Mutations in a minibinder directed at an actinomycete LysM protein

The starting design was an 84-residue helical minibinder set against a LysM peptidoglycan-binding domain-containing protein from Actinomycetes. All structures and binding outcomes described here were computed, and none was measured in an assay.

Target sequence: MVTVPVIYGPLIVPGYIGYREHAVVRGETLSAIALAHYGDSRLYRRVLRANPQLADPDVIVPGQVLRIPIGA

Starting binder sequence: SNLNENDAGLNEADLEMAAEWLLAQLKRKLGLSDATVERYRAMYYAIQAKNGPRAFRRFVDRLAKELPDHAPFIRKTASKIMPQ

Computed backbone of the complex, before any changes:
Amino acid sequence: MVTVPVIYGPLIVPGYIGYREHAVVRGETLSAIALAHYGDSRLYRRVLRANPQLADPDVIVPGQVLRIPIGA
Amino acid sequence: SNLNENDAGLNEADLEMAAEWLLAQLKRKLGLSDATVERYRAMYYAIQAKNGPRAFRRFVDRLAKELPDHAPFIRKTASKIMPQ
């Protein structure tokens, strides 16, 4: 069960019901964020795909707000 | 995982988001017009209709053919969002 508010809203593509917002904490990686939200660090690409402002999965900045897609 | 997804079982939405992400990178880096982006988006859906789960890989191949001077950049960028 998620501990943060689920934000329902338009994702560009069908198959997800919305997203959570995640503010990047110093020292986090996308893999760690994926592990925290999905239980699986391999799903970091799902986070990357939802955040087109990110060109590189290894470059994220503390305070950046990322969309974490919520599934069907 | 609550989403029933893994590296071997990406769903249609994952592939569509990958295509949109790639187009956003290409638009930014290459300065593509909105019309060009829309044309490539339409190309993605035509490819998806014929290829199902391989749609993203086929899309990358077609973009590399459409923009041959940028093929190394396209393939490198695509590998960041999905394994090739």
């Amino acid at each position: 069960m998620v501990t943060v508010p689920v934000i329902y809203g338009p994702l560009i593509v069908p198959g997800y019901i919305g997203y959570r917002e995640h503010a990047v904490v110093r020292g986090e990686t996308l893999s760690a964020i994926a592990l925290a939200h999905y239980g699986d660090s391999r799903l970091y690409r799902r986070v990357l795909r939802a955040n087109p402002q990110l060109a590189d999965p290894d470059v994220i900045v503390p305070g950046q707000v990322l969309r974490i897609p919520i599934g069907a | 995982s609550n989403l029933n997804e893994n590296d071997a079982g990406l769903n249609e939405a994952d592939l569509e988001m990958a295509a949109e992400w790639l187009l956003a990178q290409l638009k930014r880096k290459l300065g593509l017009s909105d019309a060009t982006v829309e044309r490539y988006r339409a190309m993605y859906y035509a490819i998806q209709a014929k290829n199902g789960p391989r749609a993203f890989r086929r899309f990358v191949d077609r973009l590399a053919k459409e923009l041959p001077d940028h093929a190394p950049f396209i393939r490198k960028t695509a590998s960041k969002i999905m394994p090739q």

The binder presented helices 1 and 4 to the target. Helix 1 ran from the target loop spanning Val13 to Tyr16, past the helix bearing Arg46 and Arg49, to the loop around Pro52. Along it, binder Asp14 formed a salt bridge with target Arg46, and binder Trp21 hydrogen-bonded to the backbone of target Leu48 and Leu54. On helix 4, binder Lys80 reached target Ala55 and Pro57, while binder Ile81 lay against target Leu48 and Arg49. Each trial mutated the binder and was compared with the incumbent, the best design up to that point.

In trial 1, predicted binding after p.Leu10Ser + p.Ala13Val + p.Ile81Lys was far weaker. Binder Leu10 had grazed target Arg49, Ala13 had rested against target Gly15 and Tyr16, and Ile81 against target Leu48 and Arg49. The variant could not be placed reliably. A lysine near Arg49 may have been repelled, but no single mutation could be blamed.

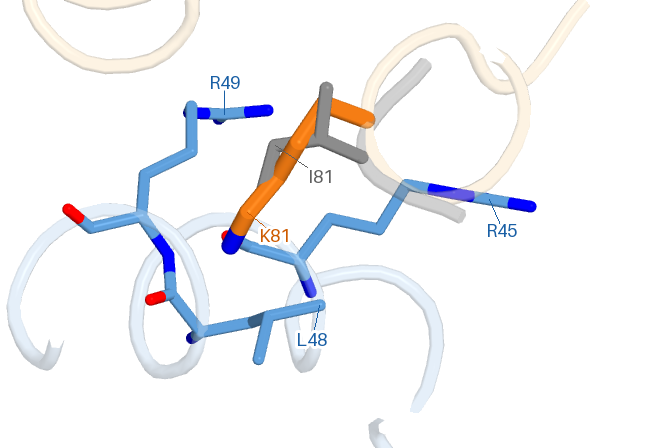
p.Ile81Lys laid onto the earlier pose beside target Arg45, Leu48 and Arg49, with the old side chain gray, the new one orange and target residues blue. Only one of the repeated predictions is pictured each time, with dashes for its possible hydrogen bonds; the text follows the consensus of the predictions, so the two can differ.

Trial 2 set p.Ser79Tyr against the incumbent, and the two were predicted to bind about equally. Serine and tyrosine alike only brushed target Arg45 from helix 4, so the ring added little. Binder Lys80 lost its contact with target Pro57 at no evident cost.

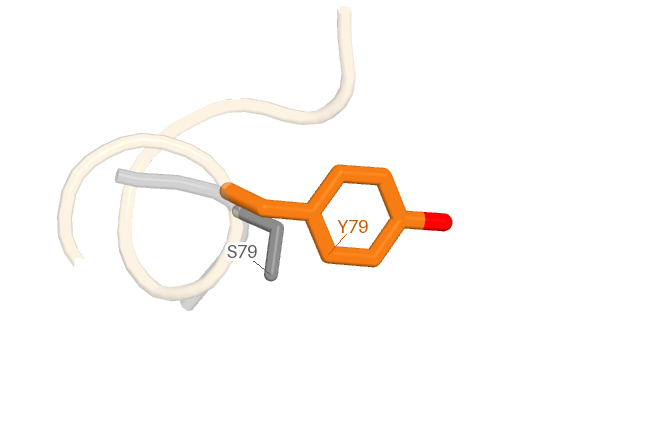
p.Ser79Tyr, with no target residue near enough to draw.

Versus the incumbent, p.Ile81Val was predicted to bind better in trial 3, and it was carried forward. Valine kept the contacts with target Leu48 and Arg49 and the backbone hydrogen bond to Arg49, while binder Gln25 lost touch with target Ala55. The contacts did not explain the gain, although a shorter side chain may have fitted more easily.

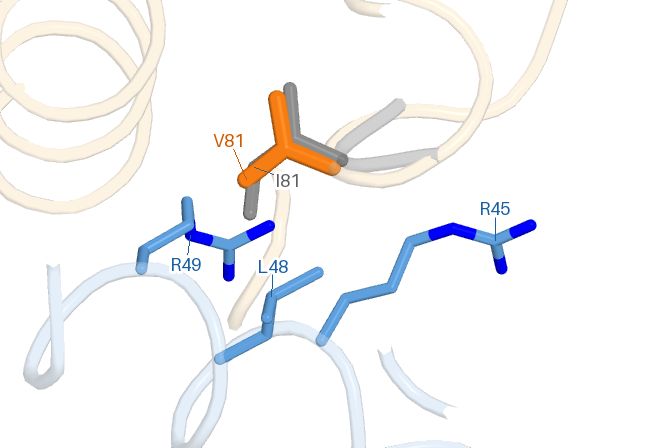
p.Ile81Val beside target Arg45, Leu48 and Arg49.

In trial 4, introducing p.Asn11Glu left the predicted affinity essentially unchanged. This loop asparagine had only skimmed target Tyr16, and the glutamate found no lasting partner.

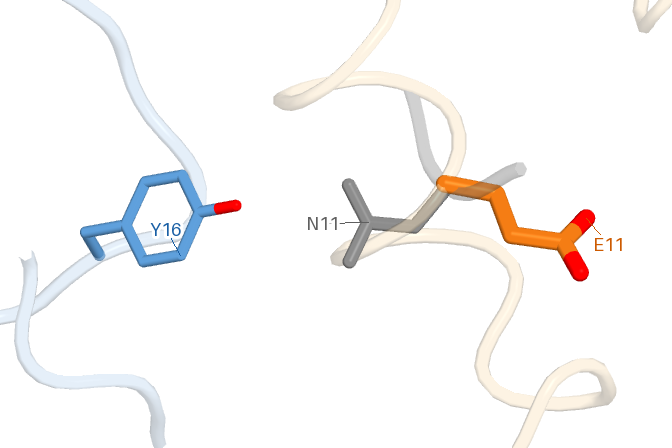
p.Asn11Glu near target Tyr16.

Computed binding after p.Lys80Asp, in trial 5, was far weaker. In the incumbent, binder Lys80 formed a salt bridge with target Asp56, lay against Pro57 and made a backbone hydrogen bond to Arg45. With aspartate, no dependable pose emerged. The charge reversal probably turned attraction to Asp56 into repulsion, besides removing the long chain that reached Pro57.

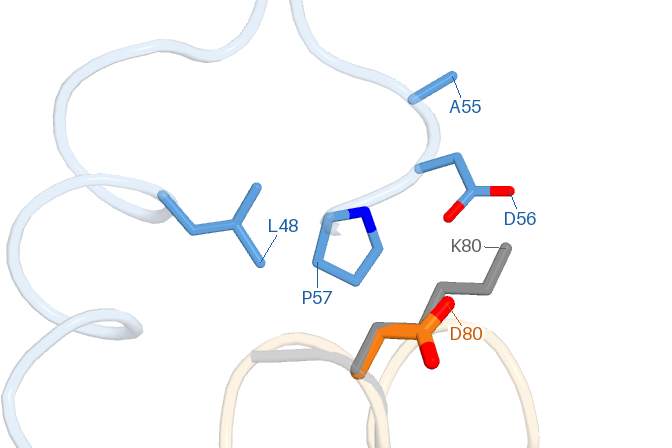
p.Lys80Asp with target Leu48, Ala55, Asp56 and Pro57.

Trial 6 compared p.Asp14Met + p.Glu16Val + p.Arg28Ala with the incumbent, and the variant was predicted to bind far more weakly. Binder Asp14 had hydrogen-bonded to target Tyr16 and paired with Arg46 and Arg49. Binder Glu16 had touched target Val13, and Arg28 had grazed the target's Pro52 loop. The variant had no settled placement. Loss of the acid between the arginines was a plausible cause, but it was not tested alone.

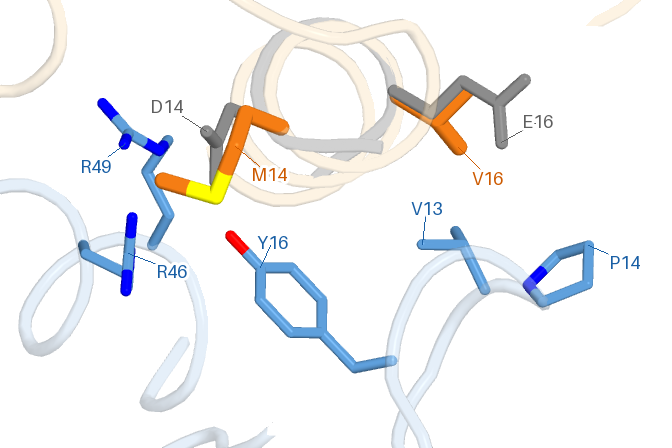
p.Asp14Met and p.Glu16Val laid onto the earlier pose, with target Val13, Tyr16, Arg46 and Arg49.

Relative to the incumbent, p.Val81Ala bound better in the predictions of trial 7, and it was retained. Alanine gave up the contact with target Leu48 but stayed against Arg49 and kept the backbone hydrogen bond to it. The progression from isoleucine to valine to alanine suggested that a close, uncrowded approach mattered more here than hydrophobic bulk.

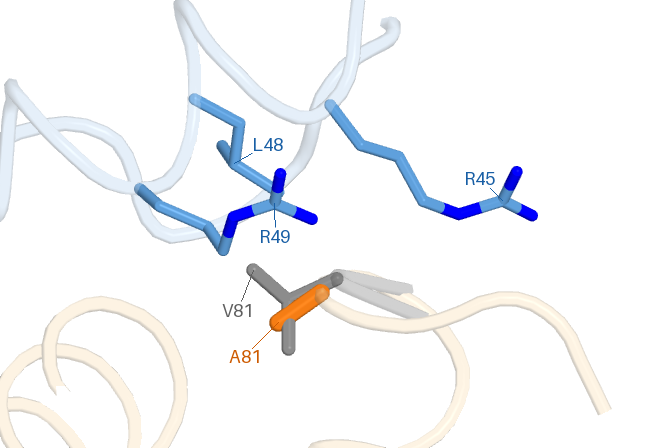
p.Val81Ala beside target Arg45, Leu48 and Arg49.

In trial 8, introducing p.Glu16Met + p.Met17Ala + p.Ala46Glu increased the predicted affinity, and all three mutations were carried forward. The pose shifted. Binder Met16 touched target Pro14 as well as Val13, a nonpolar patch likely to suit methionine better than glutamate. Binder Met17 had lain against target Tyr16, Arg49 and Ala50, whereas the smaller Ala17 met Val13 and Arg49. Binder position 46, on helix 2, made no lasting contact in either form. The gain could not be apportioned among the mutations.

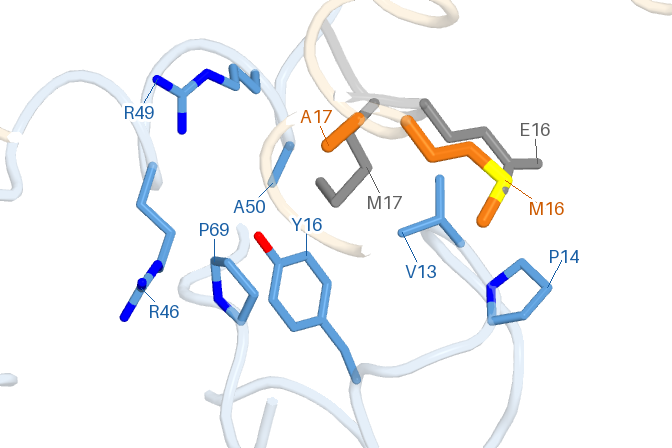
p.Met17Ala and p.Glu16Met with target Val13, Pro14, Tyr16, Arg49 and Ala50.

In trial 9, modelled binding after p.Glu12Arg + p.Arg58Leu + p.Ala81Val was weaker. Binder positions 12 and 58, on helices 1 and 3, had no steady hold on the target before or after. Valine regained contact with target Leu48, but it had already fared worse than alanine, which made it the likeliest contributor.

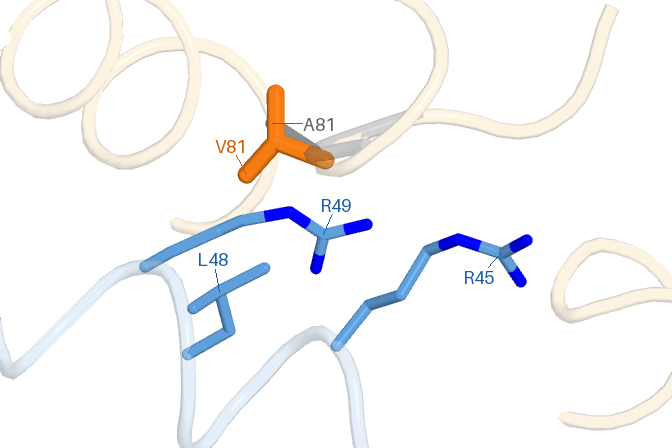
p.Ala81Val beside target Arg45, Leu48 and Arg49.

Trial 10 matched p.Leu3Trp + p.Glu20Tyr + p.Ala81Glu against the incumbent, and the variant's predicted binding was far weaker. Binder position 3 stayed out of the interface, Tyr20 added target Pro14 to the existing Val13 contact, and Glu81 formed salt bridges with target Arg45 and Arg49. However, the pose moved, and binder Trp21 lost its hydrogen bonds to the backbone of target Leu48 and Leu54, along with its contact with Ala55. The new pairings apparently did not compensate for disturbing the tryptophan, though the mutation responsible was not identified.

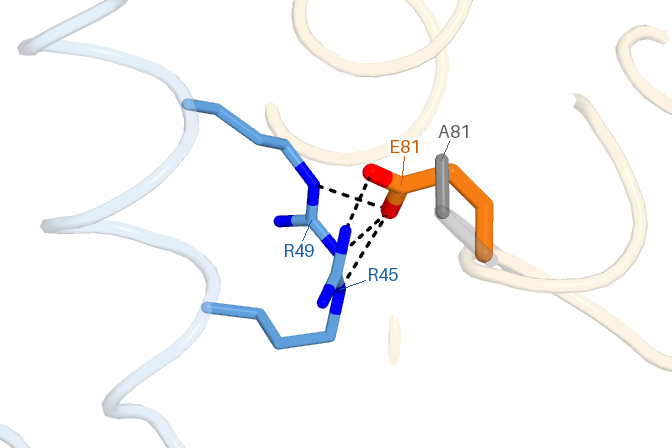
p.Ala81Glu with target Arg45 and Arg49, the old binder laid onto the new pose.

Against the incumbent, p.Glu5Leu + p.Asn11Gln + p.Asp14Tyr was expected to bind far worse in trial 11. Binder Glu5 had touched target Leu43 and paired with Arg49, Asn11 had brushed target Arg46 and Ala72, and Asp14 had engaged target Tyr16, Arg46 and Arg49. No trustworthy pose was obtained. Removing both acids presumably left the arginines short of partners, although the individual effects were unresolved.

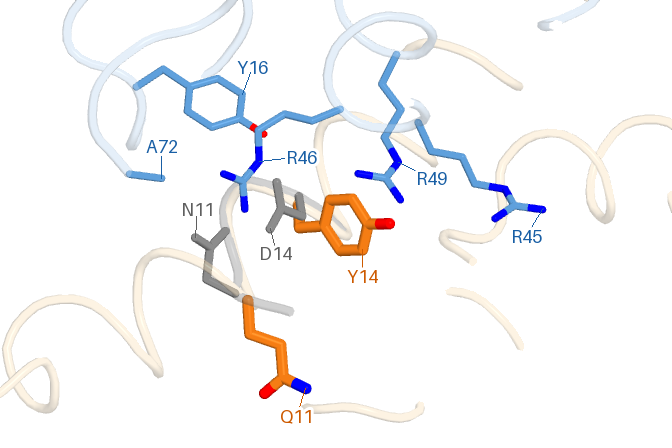
p.Asp14Tyr and p.Asn11Gln laid onto the earlier pose, with target Tyr16, Arg46, Arg49 and Ala72.

Introducing p.Pro72Ala in trial 12 left the computed affinity about where it was. Alanine generally suits a helix better than proline, but neither engaged the target from this part of helix 4.

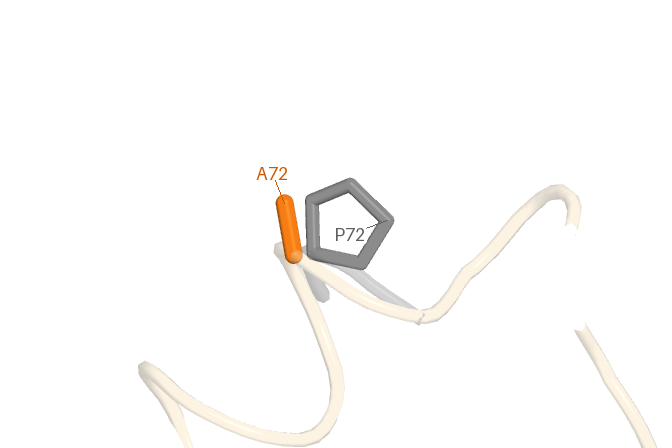
p.Pro72Ala, with no target residue within drawing range.

In trial 13, predicted binding after p.Ala81Val alone was weaker. Valine again added contact with target Leu48 while preserving the interactions with Arg49. This mutation was thus sufficient for a loss like that in trial 9, supporting the inference that the site preferred a small side chain.

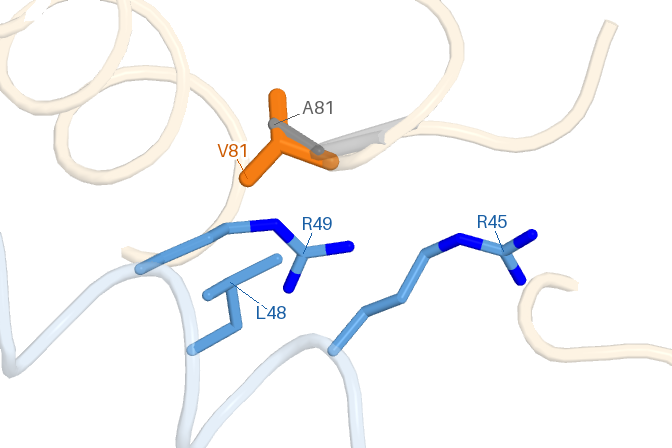
p.Ala81Val with target Arg45, Leu48 and Arg49.

Trial 14 compared p.Asp14Glu with the incumbent, and the variant was modelled as the weaker binder. Glutamate preserved the salt bridges with target Arg46 and Arg49 but lost the hydrogen bond to Tyr16, and binder Ala13 also lost contact with that tyrosine. Charge alone therefore seemed insufficient, as the extra methylene probably misplaced the carboxylate.

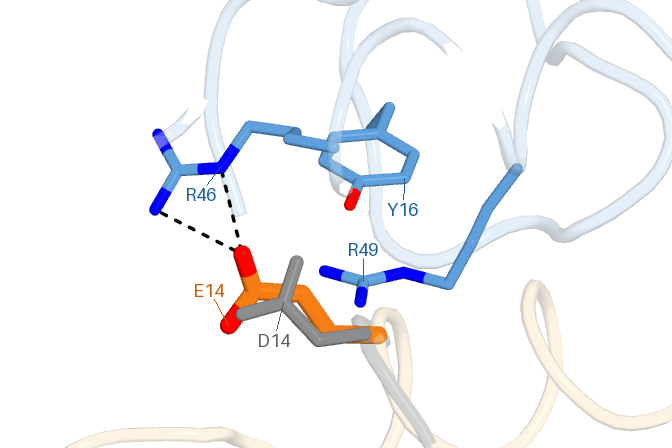
p.Asp14Glu with target Tyr16, Arg46 and Arg49.

Versus the incumbent, p.Ala13Ser + p.Ala18Arg + p.Pro83Val was predicted to bind far worse in trial 15. Binder Ala13 had sat against target Gly15 and Tyr16, Ala18 against target Arg49, and Pro83 against target Arg45. The variant's position was left uncertain. A bulky, positive side chain facing Arg49 could have caused crowding and repulsion, but its effect was not isolated.

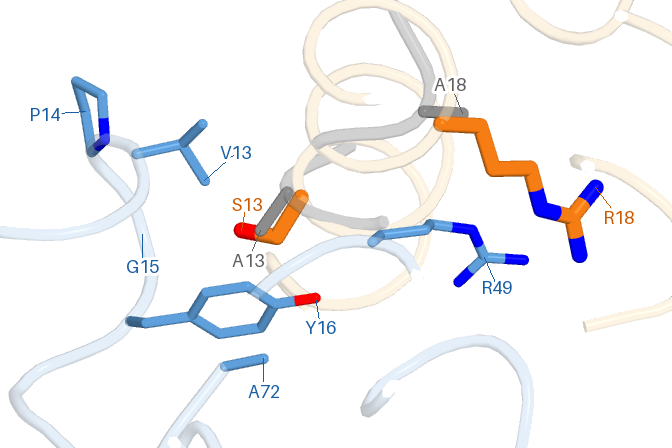
p.Ala13Ser and p.Ala18Arg laid onto the earlier pose, with target Gly15, Tyr16 and Arg49.

In trial 16, introducing p.Tyr44Phe made little difference to the predicted affinity. The mutation removed a hydroxyl on helix 2, where neither ring had a persistent target contact.

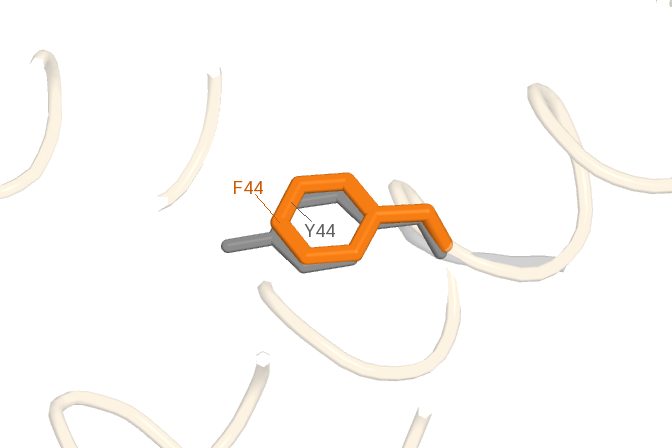
p.Tyr44Phe, with no target residue close enough to show.

Modelled binding after p.Thr36Glu, in trial 17, was about the same. This helix 2 position lay outside the interface, and the added charge found no partner on the target.

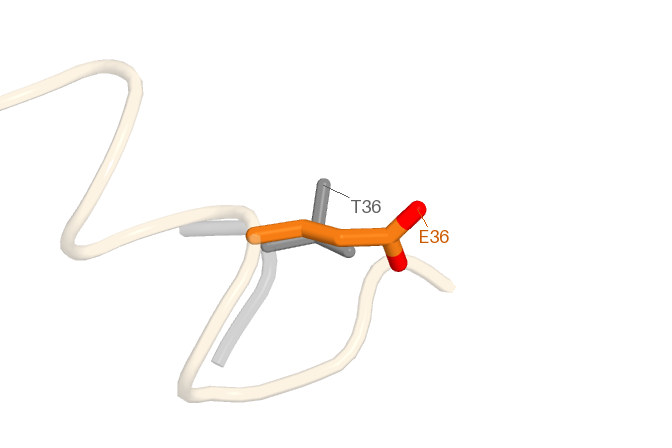
p.Thr36Glu, with no target residue drawn.

Trial 18 set p.Gly9Ile against the incumbent, and the two were expected to bind similarly. Neither the flexible glycine nor the branched isoleucine engaged the target from the loop before helix 1.

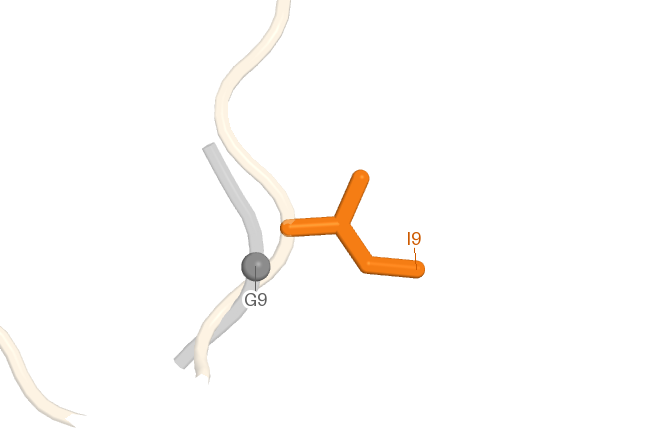
p.Gly9Ile, with no target residue near enough to appear.

The best design overall was that of trial 8, which differed from the start by p.Glu16Met + p.Met17Ala + p.Ala46Glu + p.Ile81Ala. It was predicted to bind far better than the starting design, with a confidently modelled interface.

Final binder sequence: SNLNENDAGLNEADLMAAAEWLLAQLKRKLGLSDATVERYRAMYYEIQAKNGPRAFRRFVDRLAKELPDHAPFIRKTASKAMPQ

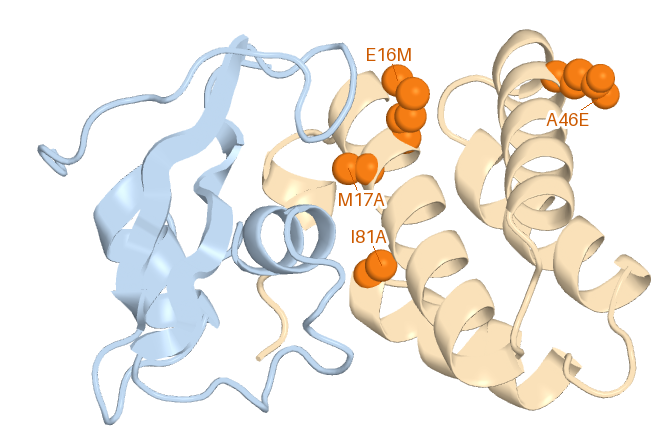
The whole final complex, with the target pale blue, the binder pale orange and the side chains that differ from the start as orange spheres.

The predictions favored a binder that met the target's arginine-rich helix with well-placed acids and small side chains. Binder position 14 was best as aspartate, which engaged target Tyr16 as well as Arg46 and Arg49, with binder Glu5 also pairing with Arg49. Position 81 preferred alanine to larger hydrophobic residues, and position 80 favored lysine opposite target Asp56. Binder Trp21, held to the backbone of target Leu48 and Leu54, appeared to be an anchor, although it was never mutated. Methionine at binder position 16, over target Val13 and Pro14, and alanine at 17 were favored as part of a group, while alanines 13 and 18 were replaced only in combinations that fared poorly. The predictions argued against an acid at position 80, lengthening or removing the acid at 14, bulk at 81 and, less certainly, positive charge facing target Arg49. Single mutations outside the interface offered no predicted benefit.